Side-chain substitutions in a minibinder against a DUF6593 domain-containing protein

The starting design is a helical minibinder of 63 residues, modelled with its first and third helices against a DUF6593 domain-containing protein from the fungal order Auriculariales. Every structure and every effect described here is a prediction, and none rests on a binding measurement.

Target sequence: MSQSVFSWTSVDPRQSTLFNSTWFGAAYRFVTESDGRGSNVTTLMRTGARKEERVARYEWKPNGGLGRVIMGKQQISMLDLCRPDPADNYYSRMFPAPDGNLYRWRPHPNGDLLLYDHTGVVVAFYRTVRPVRTNIGDVHGELHFVEGAGSGTVMHPPFMNSVIVTCMLFRYCAMYNM

Starting design: GKPYSLKQKTQLQFVKDILDNYADDYSPSVIRKLRALYNEQIRKGDPDLMAAFWAKVLEVLKE

This is the structural model for those sequences.
Amino acid sequence: MSQSVFSWTSVDPRQSTLFNSTWFGAAYRFVTESDGRGSNVTTLMRTGARKEERVARYEWKPNGGLGRVIMGKQQISMLDLCRPDPADNYYSRMFPAPDGNLYRWRPHPNGDLLLYDHTGVVVAFYRTVRPVRTNIGDVHGELHFVEGAGSGTVMHPPFMNSVIVTCMLFRYCAMYNM
Amino acid sequence: GKPYSLKQKTQLQFVKDILDNYADDYSPSVIRKLRALYNEQIRKGDPDLMAAFWAKVLEVLKE
């Protein structure tokens, strides 16, 4: 379904927008600002049916080190949202998902970043695309949610938020070899 | 009774998040069903019922 694909602007995921490829509205946006004390804060905003609301706040360590994420009332370390899996030679990164299961991001040789549920089914993926200029910005990638895969919970806002939060972290860690 | 496991607490929080923060994104019928399921599970407080609870939640979310 067309609402299962988000175009993702900018090569810098910490200053970027995700929007539905068939509907021209910003669905999510990342904004990074200095905290005035030598560290950065990234805010993830979501546009829902009636309002825009903050869904995550990343508090980076100085020099861009992995700090913590605040999601609602929960405070979670970035390492816990992007934990390397030693059983996969540290290729994949794991996070605890809102359905209570562990999910894994893993790079594919074709360049895609695949999200596996706890049974090994691909439920979402990020794909770099040839840059396309749009009214929202220059699109450099797409985030796909695979309809009908797994339990389908990734399509609902508390889980979709976690997929986007962890996808950004996974992209960031790959960019800086962390 | 037994305390809920971490997985079970996470599943309860998932439903609570929808009810508290995303109700406007769903039909009133879906929200009423989820709220009834959540309230009954909290009232009973029985972890052994969580598998049935979660299955019913997933069914409602397919609507």

At one end of helix 1, the binder's Lys7, Thr10 and Gln11 meet a target loop and the strand that follows it, from Pro98 to Asn101. In the middle, Phe14, Asp17, Ile18 and Tyr22 gather around the target's Pro158. At the far end, Asp24 and Asp25 face target residues between Arg46 and Arg50, and Tyr26, in the next binder loop, lies against the target's His156 and Pro157. From helix 3, Trp54, Leu58 and Leu61 touch the target's Asp99, Ser151 and His156, respectively.

Each variant is made from the best design so far, called the template, and is compared with it.

The substitution Leu58→Val, in helix 3, is predicted to improve binding. Both side chains rest against the target's Ser151, and the binder's Leu61 gains a backbone hydrogen bond to the target's His156. The shorter valine may let the helix settle closer to this loop. Val58 enters the template.

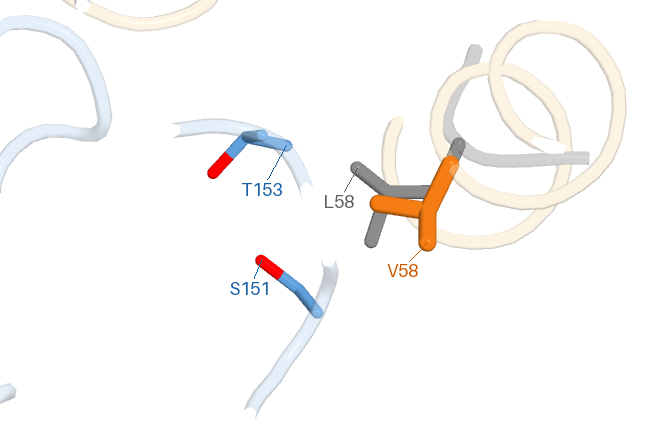
Leu58→Val beside target Ser151 and Thr153, with the old side chain gray, the new one orange and the target's residues blue. Dashes in these pictures mark polar contacts in a single prediction; the text counts only contacts that most of the models share.

With Thr10→Phe, in helix 1, predicted affinity falls sharply. Threonine lies against the target's Pro98 and Gly100, and phenylalanine reaches Asp99 as well. Elsewhere, however, the binder's Tyr26 loses touch with target Pro157, and the hydrogen bond from Leu61 disappears. The large ring probably shifts the binder, so that a local gain in contact costs fit farther away. Thr10 stays.

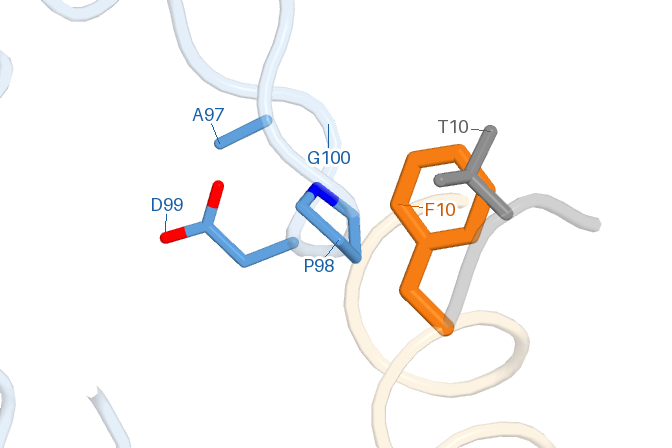
Thr10→Phe with target Ala97, Pro98, Asp99 and Gly100.

Phe14→Trp is strongly disfavored by the calculation. Phenylalanine spans the target's Pro98 and Pro158, whose nonpolar rings are good partners for an aromatic face. With tryptophan, the binder cannot be placed reliably on the target. A likely reading is that the space between the prolines accepts a single ring but not the larger indole. The template keeps Phe14.

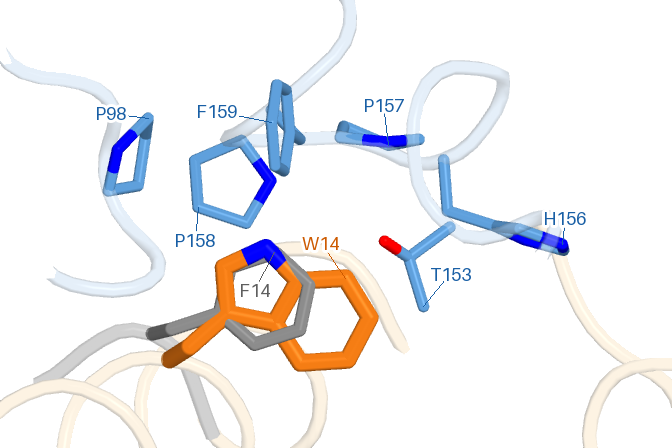
Phe14→Trp with target Pro98, Pro158 and neighboring residues.

Predicted affinity is much lower when Tyr22→Leu and Tyr26→Phe are made together. In the template, Tyr22 touches the target's Arg46, Glu53, Pro157 and Pro158 and forms hydrogen bonds to Glu53 and Asn161. Tyr26 lies against target His156 and Pro157 and is hydrogen-bonded to the histidine. The variant lacks both hydroxyl groups and one ring, and its position on the target is uncertain. The loss cannot be assigned to either substitution, and neither is kept.

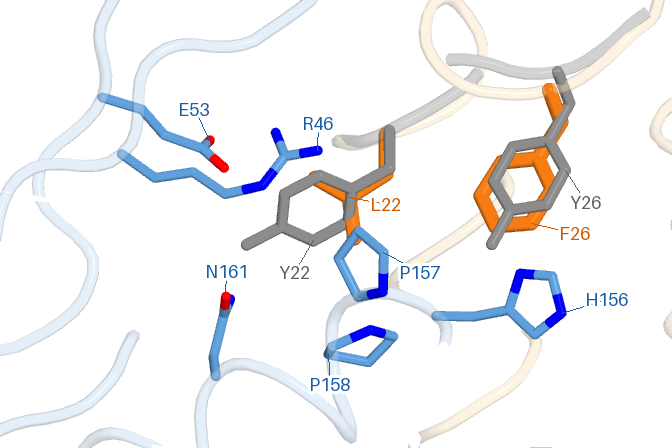
Tyr22→Leu and Tyr26→Phe with target Arg46, Glu53, His156, Pro157, Pro158 and Asn161.

Tyr22→Phe on its own is predicted to impair binding. The ring still covers the target's Pro157 and Pro158, but the hydrogen bonds to Glu53 and Asn161 are gone, as is the contact with Arg46. Because the two side chains differ only by a hydroxyl, the comparison suggests that this site rewards both parts of tyrosine: a ring for the prolines and a polar tip for the residues beyond. Tyr22 is retained.

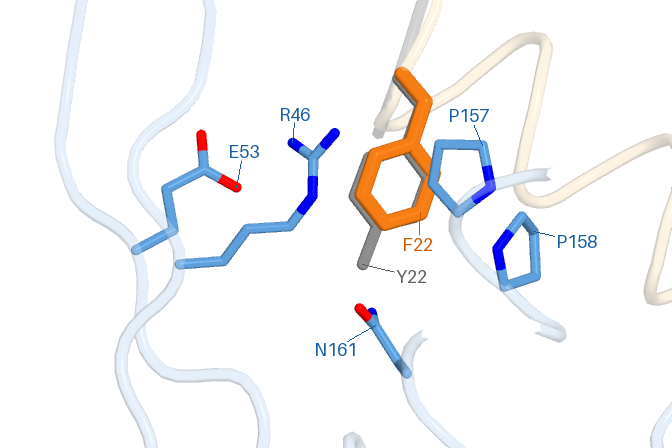
Tyr22→Phe with target Arg46, Glu53, Pro157, Pro158 and Asn161.

For Trp54→Tyr, in helix 3, predicted affinity rises. Either aromatic side chain leans on the target's Asp99, so the contacts do not explain the difference. A smaller ring with a hydroxyl may simply be more comfortable beside a charged loop residue. Tyr54 joins Val58 in the template.

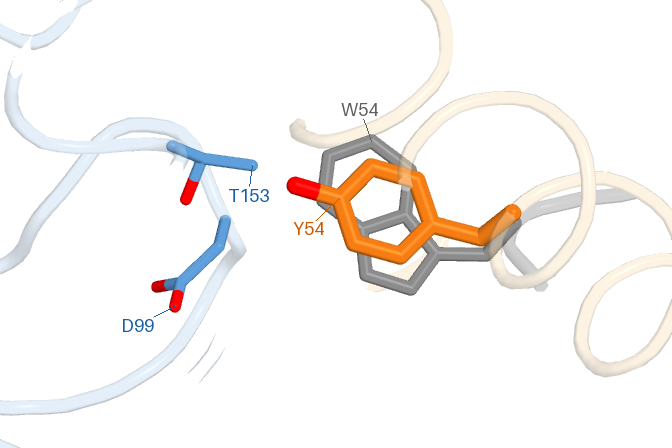
Trp54→Tyr with target Asp99 and Thr153.

Leu6→Ala leaves predicted affinity about where it was. Neither side chain makes a lasting contact with the target, so trimming this position near the start of helix 1 takes nothing evident from the interface. The template keeps Leu6.

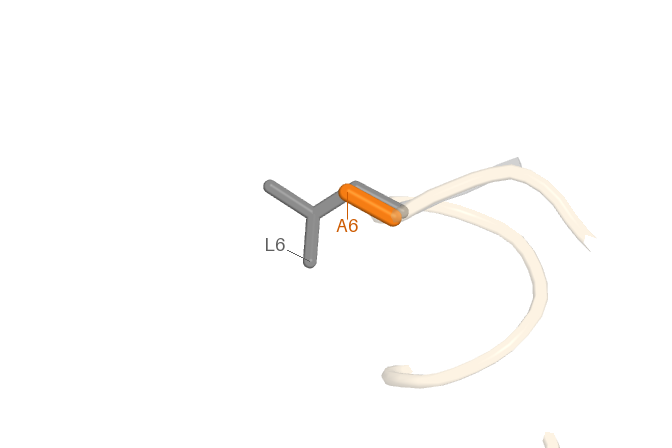
Leu6→Ala, with no target residue close enough to be drawn.

The calculation strongly disfavors Gln11→Met. Glutamine lies against the target's Asp99 and forms a hydrogen bond to its backbone. Methionine is similar in length and keeps the contact, but has no amide to make that bond. The backbone hydrogen bond between binder Leu61 and target His156 is lost too. The glutamine amide thus appears to hold helix 1 in register with the loop, and Gln11 remains.

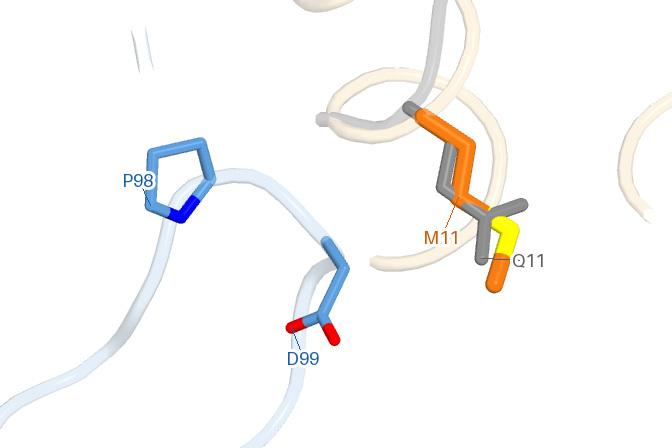
Gln11→Met with target Pro98 and Asp99.

Thr10→Ser makes no appreciable difference to predicted affinity. Lacking threonine's methyl group, serine only grazes the target's Pro98, Asp99 and Gly100, while the binder's Tyr22 makes a hydrogen bond to target Glu53 that the current template lacks. Taken with the phenylalanine variant, this suggests that staying small matters more at position 10 than making close contact. Thr10 is left in place.

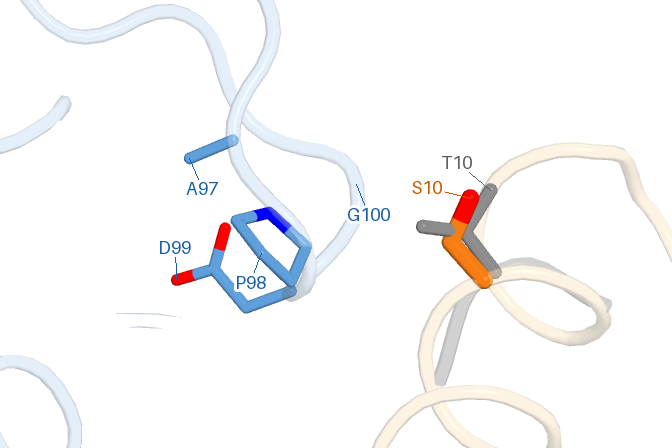
Thr10→Ser with target Ala97, Pro98, Asp99 and Gly100.

Ile18→Tyr, in the middle of helix 1, lowers predicted affinity greatly. In the template, isoleucine only brushes the target's Pro157 and Pro158. Such light contact might suggest room to spare, yet the tyrosine variant yields no dependable model of the complex. The ring may be too large for the gap, and the substitution is dropped.

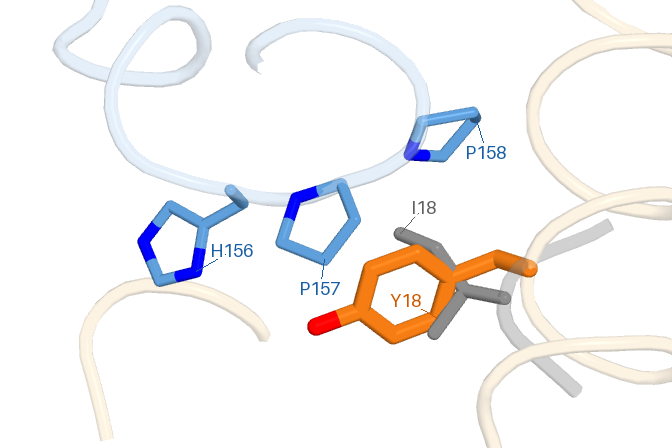
Ile18→Tyr with target His156, Pro157 and Pro158.

Ile18→Arg is predicted to impair binding severely. Again the binder finds no well-defined position. Arginine is flexible, but it is long and charged, and the target's prolines offer nothing to balance that charge. It is not adopted.

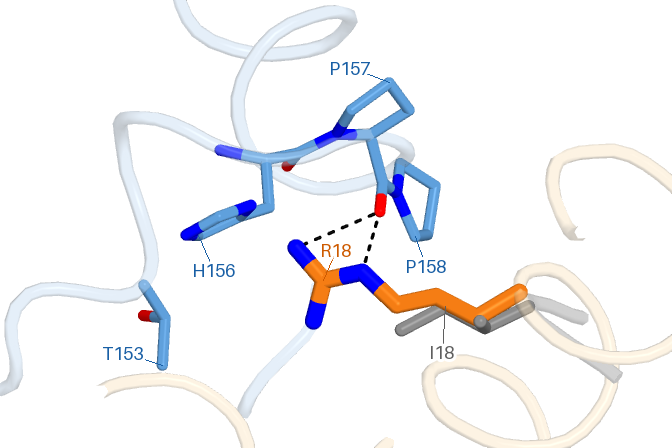
Ile18→Arg with target Thr153, His156, Pro157 and Pro158.

With Ile18→Val, predicted affinity is lower, though the drop is milder than with tyrosine or arginine. Valine rests against the target's Pro158, so the loss is not a simple matter of missing contact. Isoleucine's extra carbon may help fill the space near Pro157 or support neighboring binder side chains. The series points to a nonpolar residue of closely defined size, and Ile18 stays.

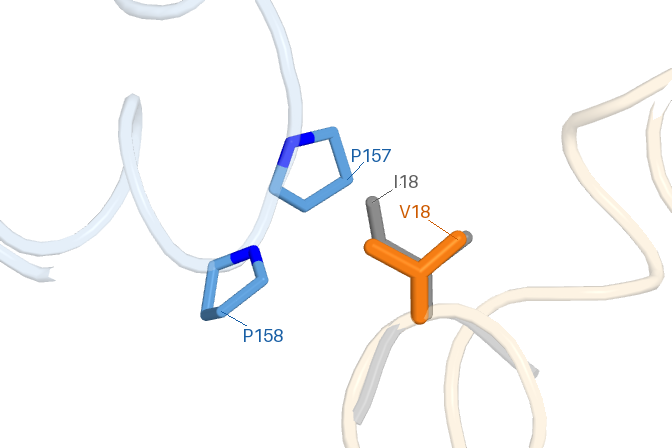
Ile18→Val with target Pro157 and Pro158.

The pair Asp25→Asn and Leu61→Val is heavily disfavored by the calculation. Asp25 forms a salt bridge with the target's Arg46 and a hydrogen bond to the backbone of Ala49. Leu61 lies against target His156 and bonds to it through its own backbone. The variant has no trustworthy placement. Neutral asparagine cannot make the salt bridge, which is a plausible cause, but the shorter side chain at position 61 may contribute. Both substitutions are discarded.

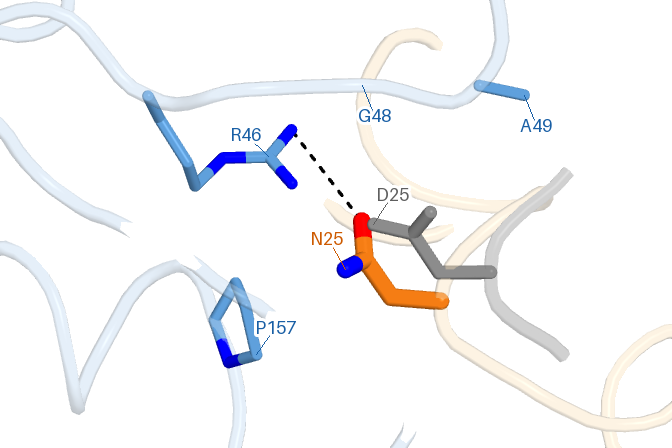
Asp25→Asn with target Arg46, Gly48, Ala49 and Pro157.

At the same positions, Asp25→Glu with Leu61→His gives a higher predicted affinity. Glutamate preserves the salt bridge to the target's Arg46 and the hydrogen bond to the Ala49 backbone, and its longer chain also touches Gly48 and Pro157. His61 lies against target Thr153, whereas leucine met His156.

Nearby binder residues adjust. Tyr22 leaves target Arg46 for contact and a hydrogen bond with Glu53, and Tyr26 exchanges its hydrogen bond to target His156 for one to the backbone of Pro157. Keeping the negative charge while extending its reach may be helpful, but the two substitutions are not tested separately. Glu25 and His61 enter the template together.

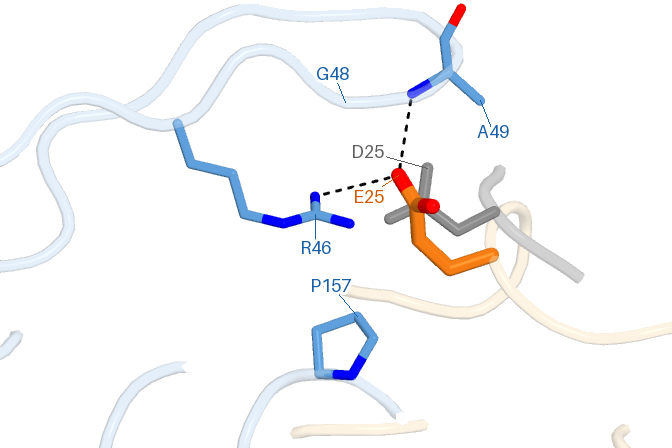
Asp25→Glu with target Arg46, Gly48, Ala49 and Pro157.

Predicted affinity falls steeply with Asn21→Tyr. Asparagine, in helix 1, makes only glancing contact with the target's Lys51, and with tyrosine the arrangement of the complex becomes uncertain. Crowding is conceivable, although no reliable model shows it. The template keeps Asn21.

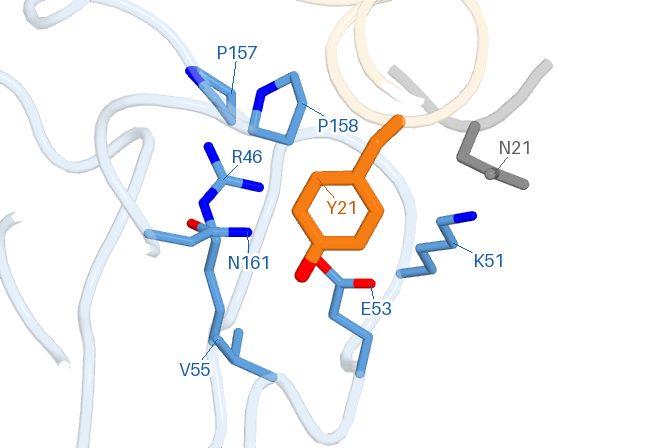
Asn21→Tyr, with the variant laid onto the template's pose, near target Arg46, Lys51, Glu53 and Asn161.

Asn21→Ala also gives a far lower predicted affinity. The complex is again poorly defined, so bulk alone cannot account for both results at this position. The faint contact with target Lys51 explains neither. Asparagine may supply a polar group or a local conformation that the end of the helix needs, and it is retained.

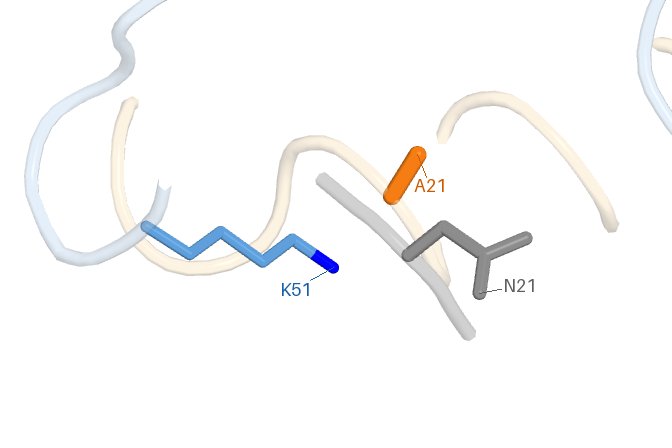
Asn21→Ala, with the variant laid onto the template's pose, near target Lys51.

Combining Gln11→Tyr with Asp24→Leu is predicted to impair binding greatly. The first substitution removes the amide that bonds to the backbone of target Asp99. The second removes a carboxylate that, in the current template, forms a salt bridge with target Arg50. No convincing bound arrangement emerges. The methionine variant suggests that position 11 could be responsible by itself, so the importance of Asp24 remains open. Neither change is carried forward.

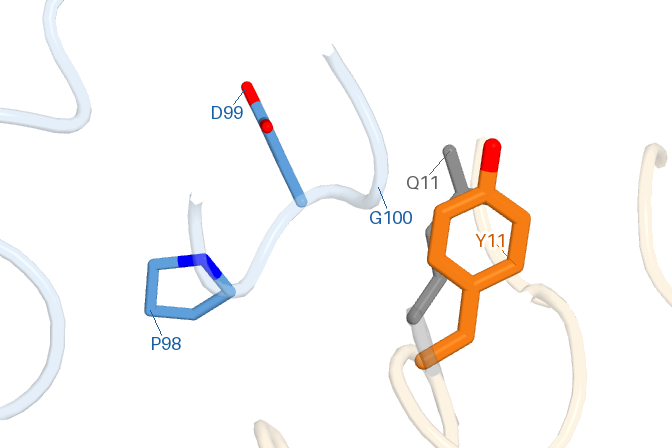
Gln11→Tyr with target Pro98, Asp99 and Gly100.

For Tyr26→His together with His61→Gln, predicted affinity is much lower. His26 still meets the target's His156 but lacks tyrosine's hydrogen bond to the Pro157 backbone, and Gln61 keeps the contact with target Thr153. Farther away, the binder's Thr10 loses contact with target Pro98. The shorter reach of histidine at position 26 is a reasonable suspect, although the pair does not isolate it. The template is unchanged.

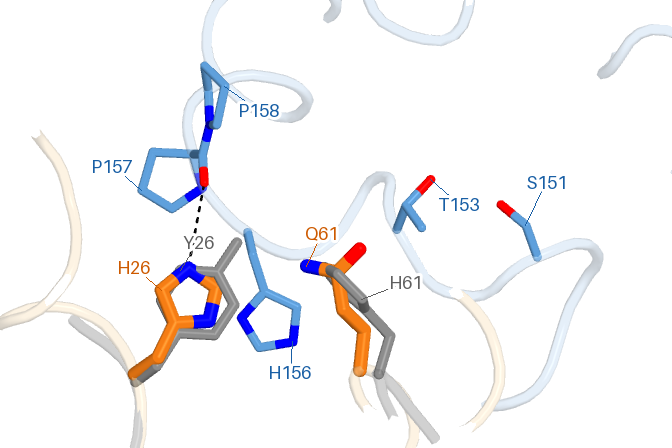
Tyr26→His and His61→Gln with target Ser151, Thr153, His156, Pro157 and Pro158.

The best design overall carries Asp25→Glu, Trp54→Tyr, Leu58→Val and Leu61→His. Its predicted affinity is much higher than that of the starting design, and its interface is modelled with confidence.

Final design: GKPYSLKQKTQLQFVKDILDNYADEYSPSVIRKLRALYNEQIRKGDPDLMAAFYAKVVEVHKE

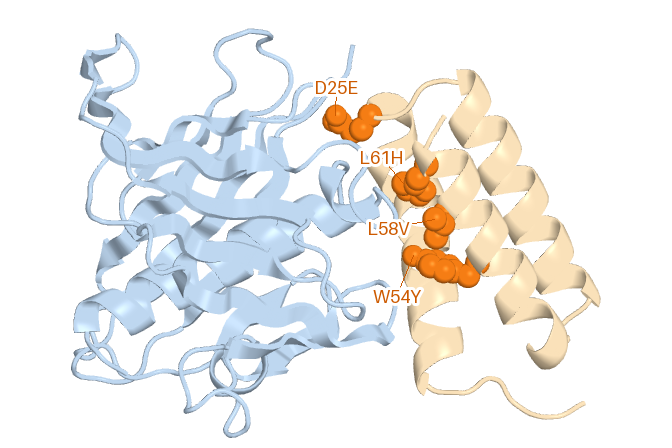
The whole final complex, with the target pale blue, the binder pale orange and the side chains that differ from the start shown as orange spheres.

Against this target, the predictions favor a closely fitted nonpolar center with polar anchors on either side. The center consists of the binder's Phe14, which in the final model touches target Pro98, Thr153, Pro158 and Phe159, together with Ile18 and the ring of Tyr22 around Pro158. Larger residues at positions 14 and 18 are strongly disfavored, and shortening Ile18 also carries a cost.

On one side, the predictions favor a small residue at binder position 10 and the Gln11 amide for the backbone of target Asp99. On the other, they favor the Tyr22 hydroxyl for target Glu53 and Asn161, and asparagine at position 21 despite its slight contact. Evidence from paired substitutions also supports an acidic residue at 25 for target Arg46, tyrosine at 26 beside target His156 and Pro157, and, less clearly, Asp24 opposite target Arg50.

In helix 3, the calculation prefers the more compact Tyr54 and Val58, with His61 favored in the company of Glu25. The changes to avoid are those that add bulk to the target-facing side of helix 1 or strip away its hydrogen-bonding groups.